# Side-chain changes in a minibinder against a HicB-like antitoxin

The surface covered by the binder comprised an exposed β-strand of the target, the loop leading into it, a tryptophan on the neighbouring strand and one face of a helix. The target was a HicB-like antitoxin of toxin-antitoxin system domain-containing protein from Pseudomonadota.

Target sequence: MHLRELLAIPYLLEAEAVEREPGEWLIRLTYPELQGCAAEGAVVEHALRDLERRRIDIIVGLVEQGRLPPIPRQPLATSDPVWTVRDLGLSERVTARLTTSNP

Starting binder, 63 residues: EVRFKLIMRPSGLTIKQAAKIIEKAPERAIELVEEGEDGKEEEIEIEVDGKKVPVRLYPERIN

Folding the sequences together gives this model.
């Protein structure tokens, strides 16, 4: 399975929130099916971008170790992880693995 | 004080679309708490960009 397919695995997204002040929420986001993948913040979009950076880092790290991430469901065919990696500002090391196709 | 847990599957949503769903959840959680439905998991649909996205919401009251 190629890295592009591994980055397209859909995980359940869990959001937890608590109201710290009236109208002020702290959001914690996790992918519980991918150990160690979490991010938090008061601005939901920023926390989601951080979560996606973490997800990609974990999956790429596992692949570099010759391991696979959990695969609870089939990869989504409509994902394009190359644009996502660049949009999130992840390293050229990650981008290069996506553009060279197969290891 | 209110808190909630929300679970949803990413299914082709952009980060902005997912953020819109999560940002709508506080109002829904407060409504459920006011109705006495806190402490129960509720399956609801939240609409974003013409898509109806099912989520599981578990609102709680904190003393």
């Amino acid at each position: 399975m190629h890295l592009r397919e591994l980055l397209a695995i859909p995980y359940l997204l869990e959001a937890e929130a608590v109201e710290r002040e009236p109208g002020e929420w702290l959001i914690r986001l996790t992918y519980p099916e991918l150990q160690g993948c979490a991010a938090e913040g008061a601005v939901v979009e920023h926390a989601l971008r951080d979560l996606e950076r973490r997800r990609i880092d974990i999956i790429v790290g596992l692949v570099e170790q010759g391991r696979l991430p959990p695969i609870p469901r089939q990869p989504l065919a409509t994902s394009d992880p190359v644009w996502t990696v660049r949009d999130l500002g992840l390293s050229e090391r990650v981008t290069a693995r996506l553009t060279t196709s197969n290891p | 004080e209110v808190r909630f847990k929300l679970i949803m599957r990413p299914s082709g949503l952009t980060i902005k679309q997912a953020a819109k769903i999560i940002e709508k959840a506080p109002e829904r959680a407060i409504e459920l708490v006011e109705e006495g439905e806190d402490g129960k998991e509720e399956e609801i649909e939240i609409e974003v960009d013409g898509k109806k996205v099912p989520v599981r919401l578990y609102p709680e009251r904190i003393n």

The binder's first strand paired with the exposed target strand, while its helix lay against the target helix and tryptophan. All structures and effects on binding were computed with a model, not measured. Each step changed the binder and was compared with the reference, the best design up to that point.

## Leucine 6 to threonine

Changing leucine 6 to threonine was predicted to destabilize the complex, and leucine was kept. Both residues made the same backbone hydrogen bond from the first strand to target Ala15, and binder Arg3 even gained a salt bridge to target Glu16. The contacts did not explain the loss, although the smaller, polar threonine may have buried less nonpolar surface.

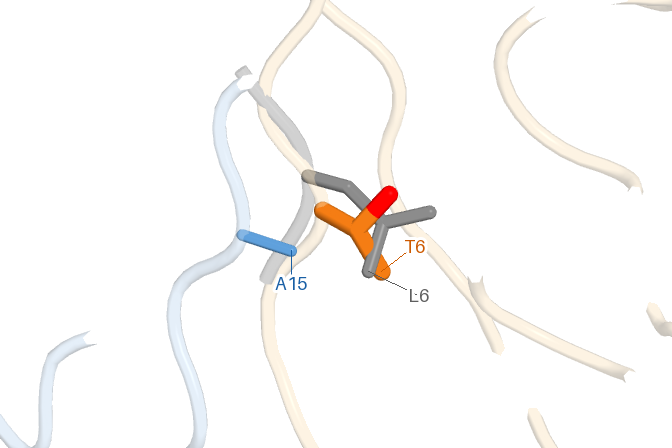
Leucine 6 to threonine beside target Ala15, with the old side chain gray, the new one orange and the target blue. In every panel, a dashed line is a polar contact in that particular model; the text goes by what most predictions agree on, which may be fewer bonds.

## Arginine 3 to valine

With arginine 3 changed to valine, the binder was predicted to bind worse, so the reference stood. Arg3, in the first strand, rested against target Val18, whereas valine touched both Val18 and Ala17. The added contact may have been worth less than a long, positive side chain beside the glutamate-rich target strand.

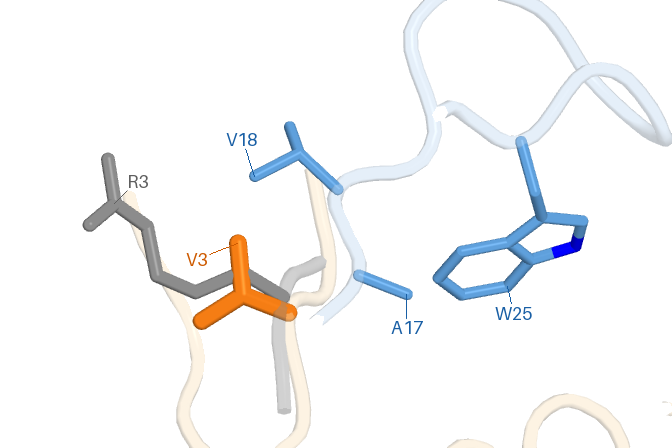
Arginine 3 to valine, with target Ala17, Val18 and Trp25.

## Lysine 16 to histidine

The change of lysine 16 to histidine was predicted to stabilize the complex and entered the reference. At this helix position, a salt bridge to target Glu45 gave way to a hydrogen bond with the same residue. Histidine can donate a hydrogen bond to a carboxylate, but this exchange alone did not account for the gain.

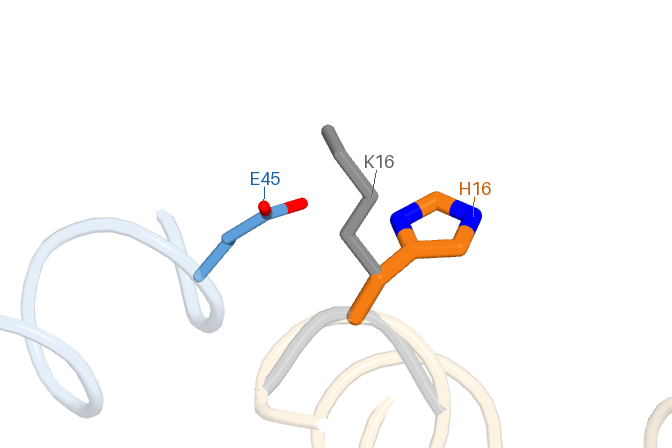
Lysine 16 to histidine near target Glu45, with the old binder laid onto the new pose.

## Isoleucine 7 to valine and alanine 19 to glutamine

Together, isoleucine 7 to valine and alanine 19 to glutamine were predicted to be harmful and were dropped. Strand residue 7 stayed in contact with target Leu12. In the helix, Gln19 reached target Val44 as well as Glu45, while binder His16 lost its hydrogen bond to Glu45. The longer glutamine may have disturbed that bond, but neither change was tested alone.

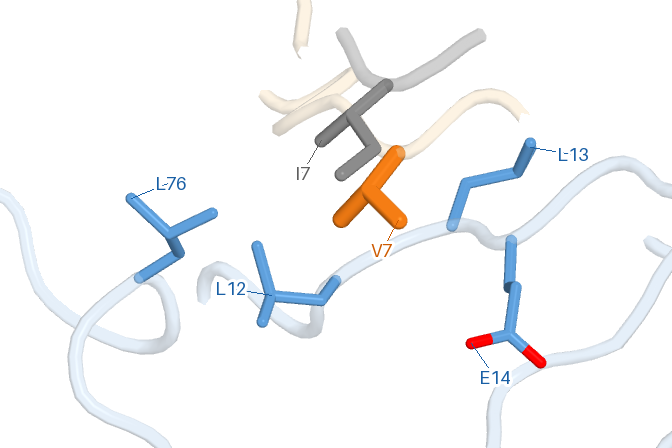
Isoleucine 7 to valine, with target Leu12, Leu13, Glu14 and Leu76.

## Leucine 6 to phenylalanine and glutamate 23 to aspartate

Changing leucine 6 to phenylalanine and glutamate 23 to aspartate made the design far less likely to bind, by the model, and neither was kept. Phe6 lost the backbone hydrogen bond to target Ala15 and only grazed Leu13 and Glu14. The shorter Asp23 in the helix largely withdrew from target Val44. Binder Val2 also lost target Trp25, and binder Arg9 lost target Pro10 and Leu12. The bulky ring may have distorted the strand pairing, though the aspartate could have contributed.

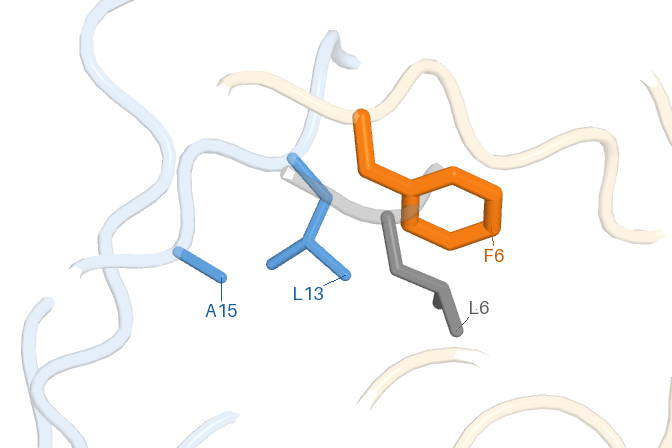
Leucine 6 to phenylalanine, with target Leu13 and Ala15.

## Serine 11 to phenylalanine

Serine 11 to phenylalanine was predicted to destabilize the complex and was not carried forward. The loop serine had only brushed target Pro10, whereas phenylalanine lay against Ile9, Pro10 and Leu76. However, binder Arg9 lost its hydrogen bond to the backbone of target Pro10 and came near the like charge of target Arg73. Accommodating the ring may have cost more than its packing returned.

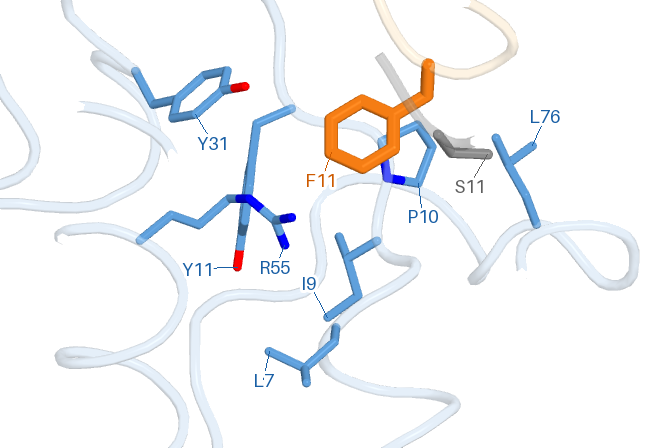
Serine 11 to phenylalanine among target residues including Ile9, Pro10 and Leu76.

## Glutamate 1 to serine and arginine 9 to serine

The variant combining glutamate 1 to serine with arginine 9 to serine was predicted to bind better and became the reference. Residue 1 remained at the fringe of target Glu19. In the loop, Ser9 gave up arginine's hydrogen bond to target Pro10 and most of its contact with Leu12, while binder Pro54 and Arg56 settled against target Thr78 and Leu76, respectively. Removing charges near target Glu19 and Arg73 may have relieved repulsion, but the two contributions could not be separated.

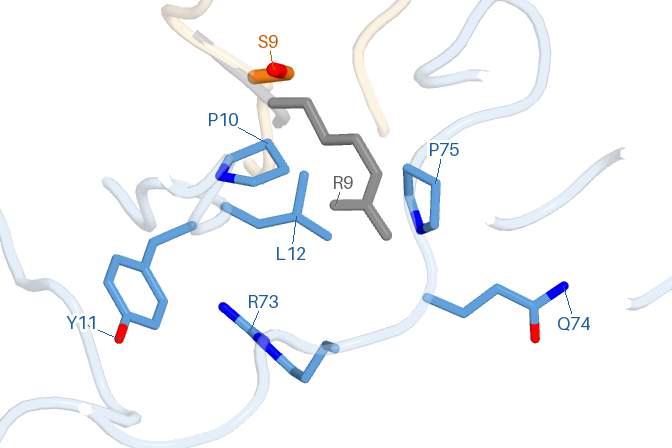
Arginine 9 to serine, with target residues including Pro10, Leu12 and Arg73.

## Lysine 5 to isoleucine and histidine 16 to asparagine

Lysine 5 to isoleucine with histidine 16 to asparagine was predicted to be harmless but no improvement, leaving the reference in place. Ile5 lost lysine's salt bridge to target Glu14 and scarcely reached the target strand, while Asn16 preserved the hydrogen bond to target Glu45. The salt bridge therefore appeared dispensable, unless the two changes offset each other.

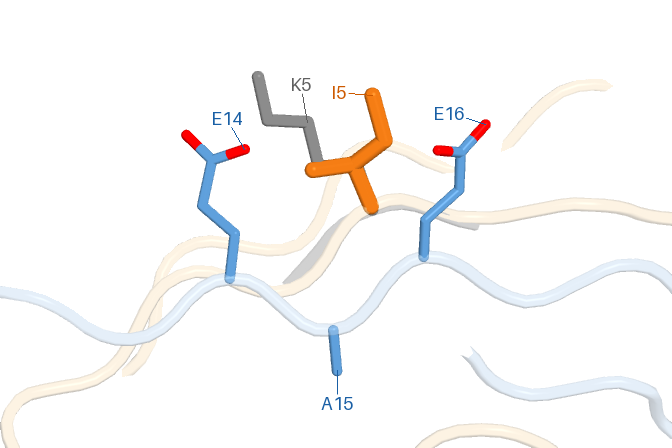
Lysine 5 to isoleucine, with target Glu14, Ala15 and Glu16.

## Serine 1 to asparagine and glutamate 43 to arginine

Changing serine 1 to asparagine and glutamate 43 to arginine left predicted binding about the same, and neither was adopted. Asn1 hydrogen-bonded to the backbone of target Glu19. Arg43, in the second strand, reached target Trp83, where glutamate had made no lasting contact, but binder Pro54 lost target Thr78. These peripheral contacts seemed to add little on balance.

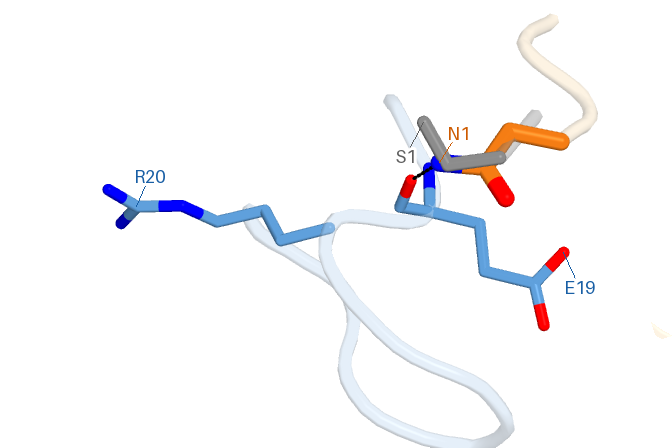
Serine 1 to asparagine, with target Glu19 and Arg20.

## Alanine 18 to valine and proline 26 to arginine

Two helix changes, alanine 18 to valine and proline 26 to arginine, were jointly predicted to be helpful and were carried forward. Val18 packed against target Leu48, which alanine had hardly reached, and Arg26 took over proline's contact with target Trp25. The gain came despite the loss of binder Lys5's salt bridge to target Glu14. Fuller hydrophobic packing, arginine's fit against an aromatic ring or removal of a helical proline could each have contributed.

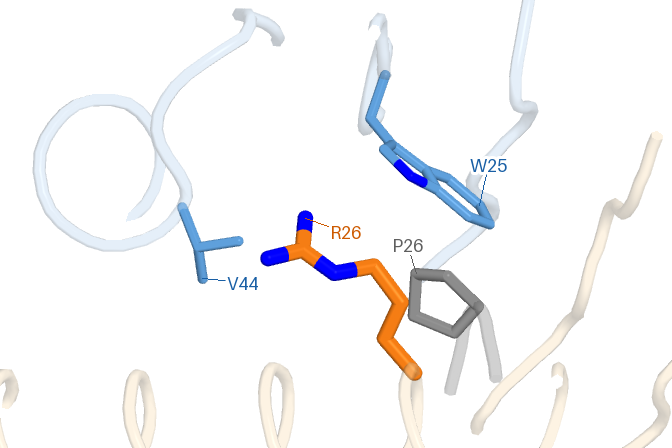
Proline 26 to arginine, with target Trp25 and Val44.

## Phenylalanine 4 to tryptophan and arginine 56 to lysine

With phenylalanine 4 changed to tryptophan and arginine 56 to lysine, the design was less likely to bind, by the model, and was set aside. Trp4 kept the backbone hydrogen bond and packing at target Ala17, still met Trp25, and added Ala15 and Ile27. Lys56, in the third strand, still touched target Leu76, but binder Glu23 lost target Val44. The larger ring may have displaced the binder helix, although its effect was not isolated.

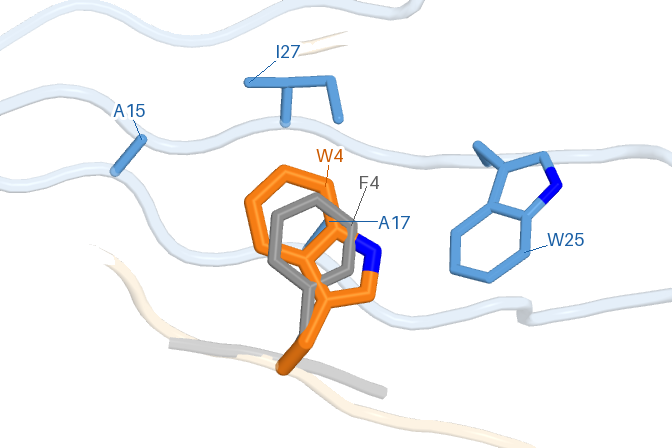
Phenylalanine 4 to tryptophan, with target Ala15, Ala17, Trp25 and Ile27.

## Serine 11 to histidine and alanine 19 to valine

Serine 11 to histidine plus alanine 19 to valine was predicted to be neutral, so the reference stood. His11 lay against target Pro10 and hydrogen-bonded to the backbone of Ala8, and binder Val19 added contact with target Val44. Meanwhile, binder Ile22 and Glu23 lost target Leu48 and Val44, respectively, suggesting that packing was merely redistributed.

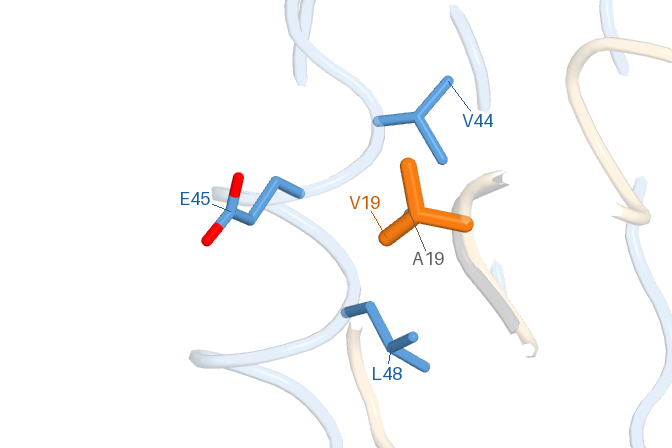
Alanine 19 to valine, with target Val44, Glu45 and Leu48.

## Histidine 16 to lysine

Returning histidine 16 to lysine was predicted to be harmless, with no gain, and histidine stayed. Lysine restored the salt bridge to target Glu45 in place of the hydrogen bond but sat near target Arg49, so attraction and repulsion may have balanced. Histidine's earlier advantage apparently depended on the rest of the binder.

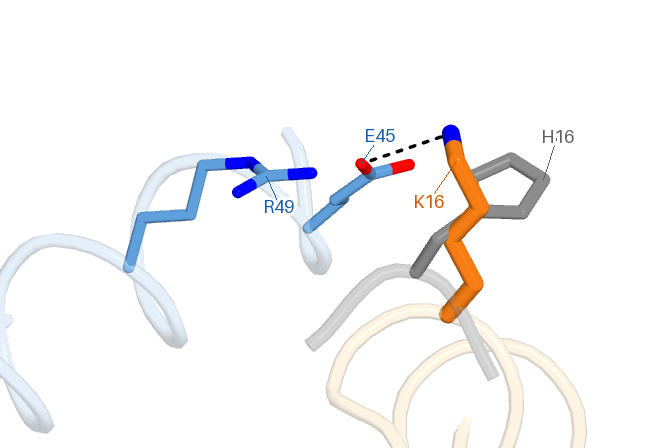
Histidine 16 to lysine, with target Glu45 and Arg49.

## Lysine 5 to arginine and glutamate 35 to alanine

After lysine 5 was changed to arginine and glutamate 35 to alanine, the binder was predicted to bind about as well, and the reference was retained. Arg5 lay against target Glu16 just as lysine had. Helix residue 35 made no persistent target contact in either form, consistent with the neutral outcome.

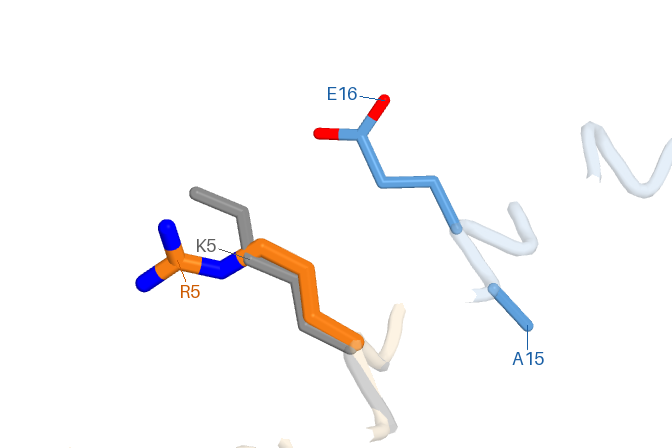
Lysine 5 to arginine, with target Ala15 and Glu16.

## Valine 2 to tyrosine and arginine 26 to methionine

Valine 2 to tyrosine with arginine 26 to methionine was predicted to destabilize the complex, and both were discarded. Tyr2 kept the backbone hydrogen bond to target Glu19 but lost valine's contact with Trp25. Binder Met26 still touched that tryptophan. Either a poorer fit of tyrosine or the loss of arginine's charge could have been responsible.

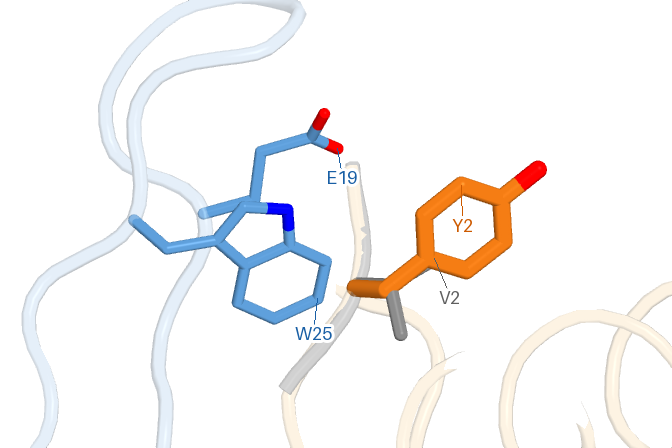
Valine 2 to tyrosine, with target Glu19 and Trp25.

## Lysine 5 to arginine and glutamine 17 to glutamate

Pairing lysine 5 to arginine with glutamine 17 to glutamate had little predicted effect, and neither was retained. Residue 5 shifted from target Glu16 to Glu14, and binder Ile7 lost target Leu12 and Glu14. Helix residue 17 remained off the interface. This face of the binder strand seemed to tolerate some rearrangement.

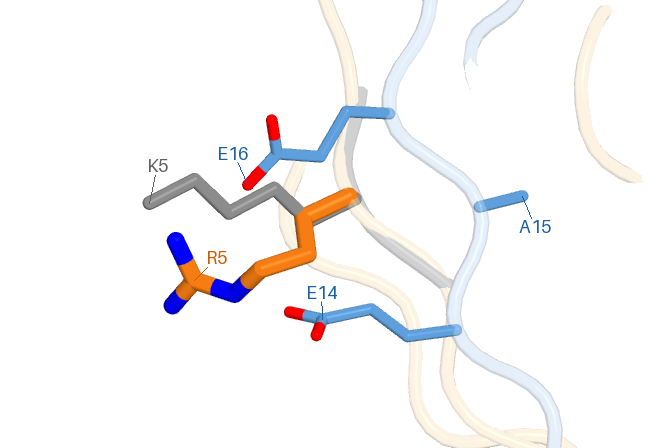
Lysine 5 to arginine, with target Glu14, Ala15 and Glu16.

## Histidine 16 to lysine and isoleucine 30 to valine

Histidine 16 to lysine together with isoleucine 30 to valine was predicted neither to stabilize nor to destabilize the complex, so the reference held. Lys16 again paired with target Glu45 close to Arg49. The shorter Val30 in the helix still reached target Trp25, which may explain why trimming it was tolerated.

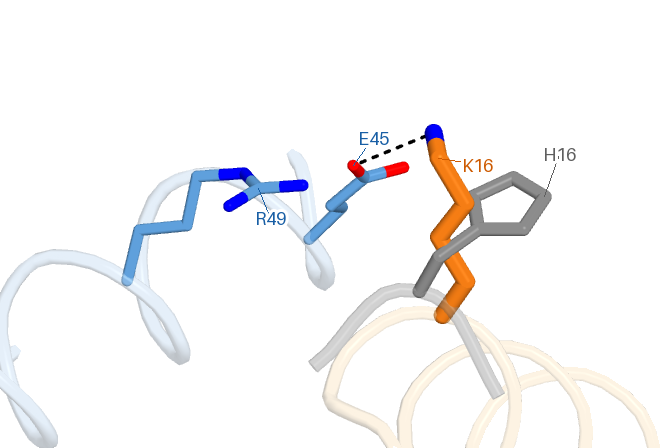
Histidine 16 to lysine beside target Glu45 and Arg49.

## Arginine 3 to leucine

Changing arginine 3 to leucine was predicted to be harmful, and arginine was kept. Leucine preserved the contact with target Val18 but could not form the salt bridge to Glu16 that arginine made in this reference. Together with the valine result, this suggested that nonpolar contact alone was insufficient here.

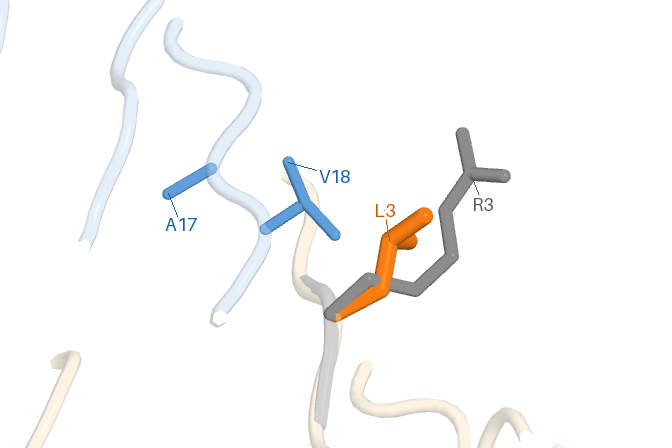
Arginine 3 to leucine near target Ala17 and Val18, with the old binder laid onto the new pose.

## The resulting design

The best design carried glutamate 1 to serine, arginine 9 to serine, lysine 16 to histidine, alanine 18 to valine and proline 26 to arginine. It was predicted to bind far better than the start, with a confidently modelled interface.

Final sequence: SVRFKLIMSPSGLTIHQVAKIIEKARERAIELVEEGEDGKEEEIEIEVDGKKVPVRLYPERIN

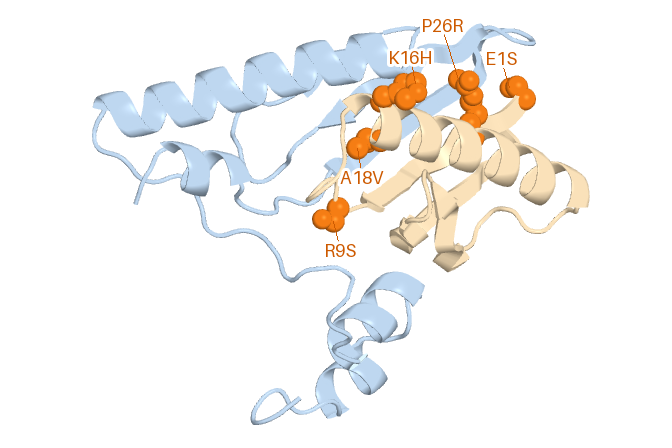
The final complex, with the target pale blue, the binder pale orange and side chains that differ from the start as orange spheres.

## What the predictions favored

The predictions favored a binder strand whose Val2, Phe4, Leu6 and Met8 paired through the backbone with target Glu19, Ala17, Ala15 and Leu13, respectively. Leucine was preferred to threonine at position 6, and arginine to valine or leucine at position 3, near target Glu16. Position 5 was more permissive.

In the helix, the favored design set Ile15, Val18, Ala19, Ile22 and Glu23 against the target helix around Val44 and Leu48, mostly through small or medium nonpolar side chains. Position 16 accepted several hydrogen-bond donors for target Glu45. Binder Val2, Phe4, Arg26 and Ile30 surrounded target Trp25, and small, neutral serines were favored as a pair at binder positions 1 and 9.

The predictions argued against introducing larger aromatic residues at binder positions 2, 4 and 6, although each was tested alongside another change, and against phenylalanine at position 11. Added contacts tended to bring no predicted benefit when they came at the expense of the existing packing between the helices.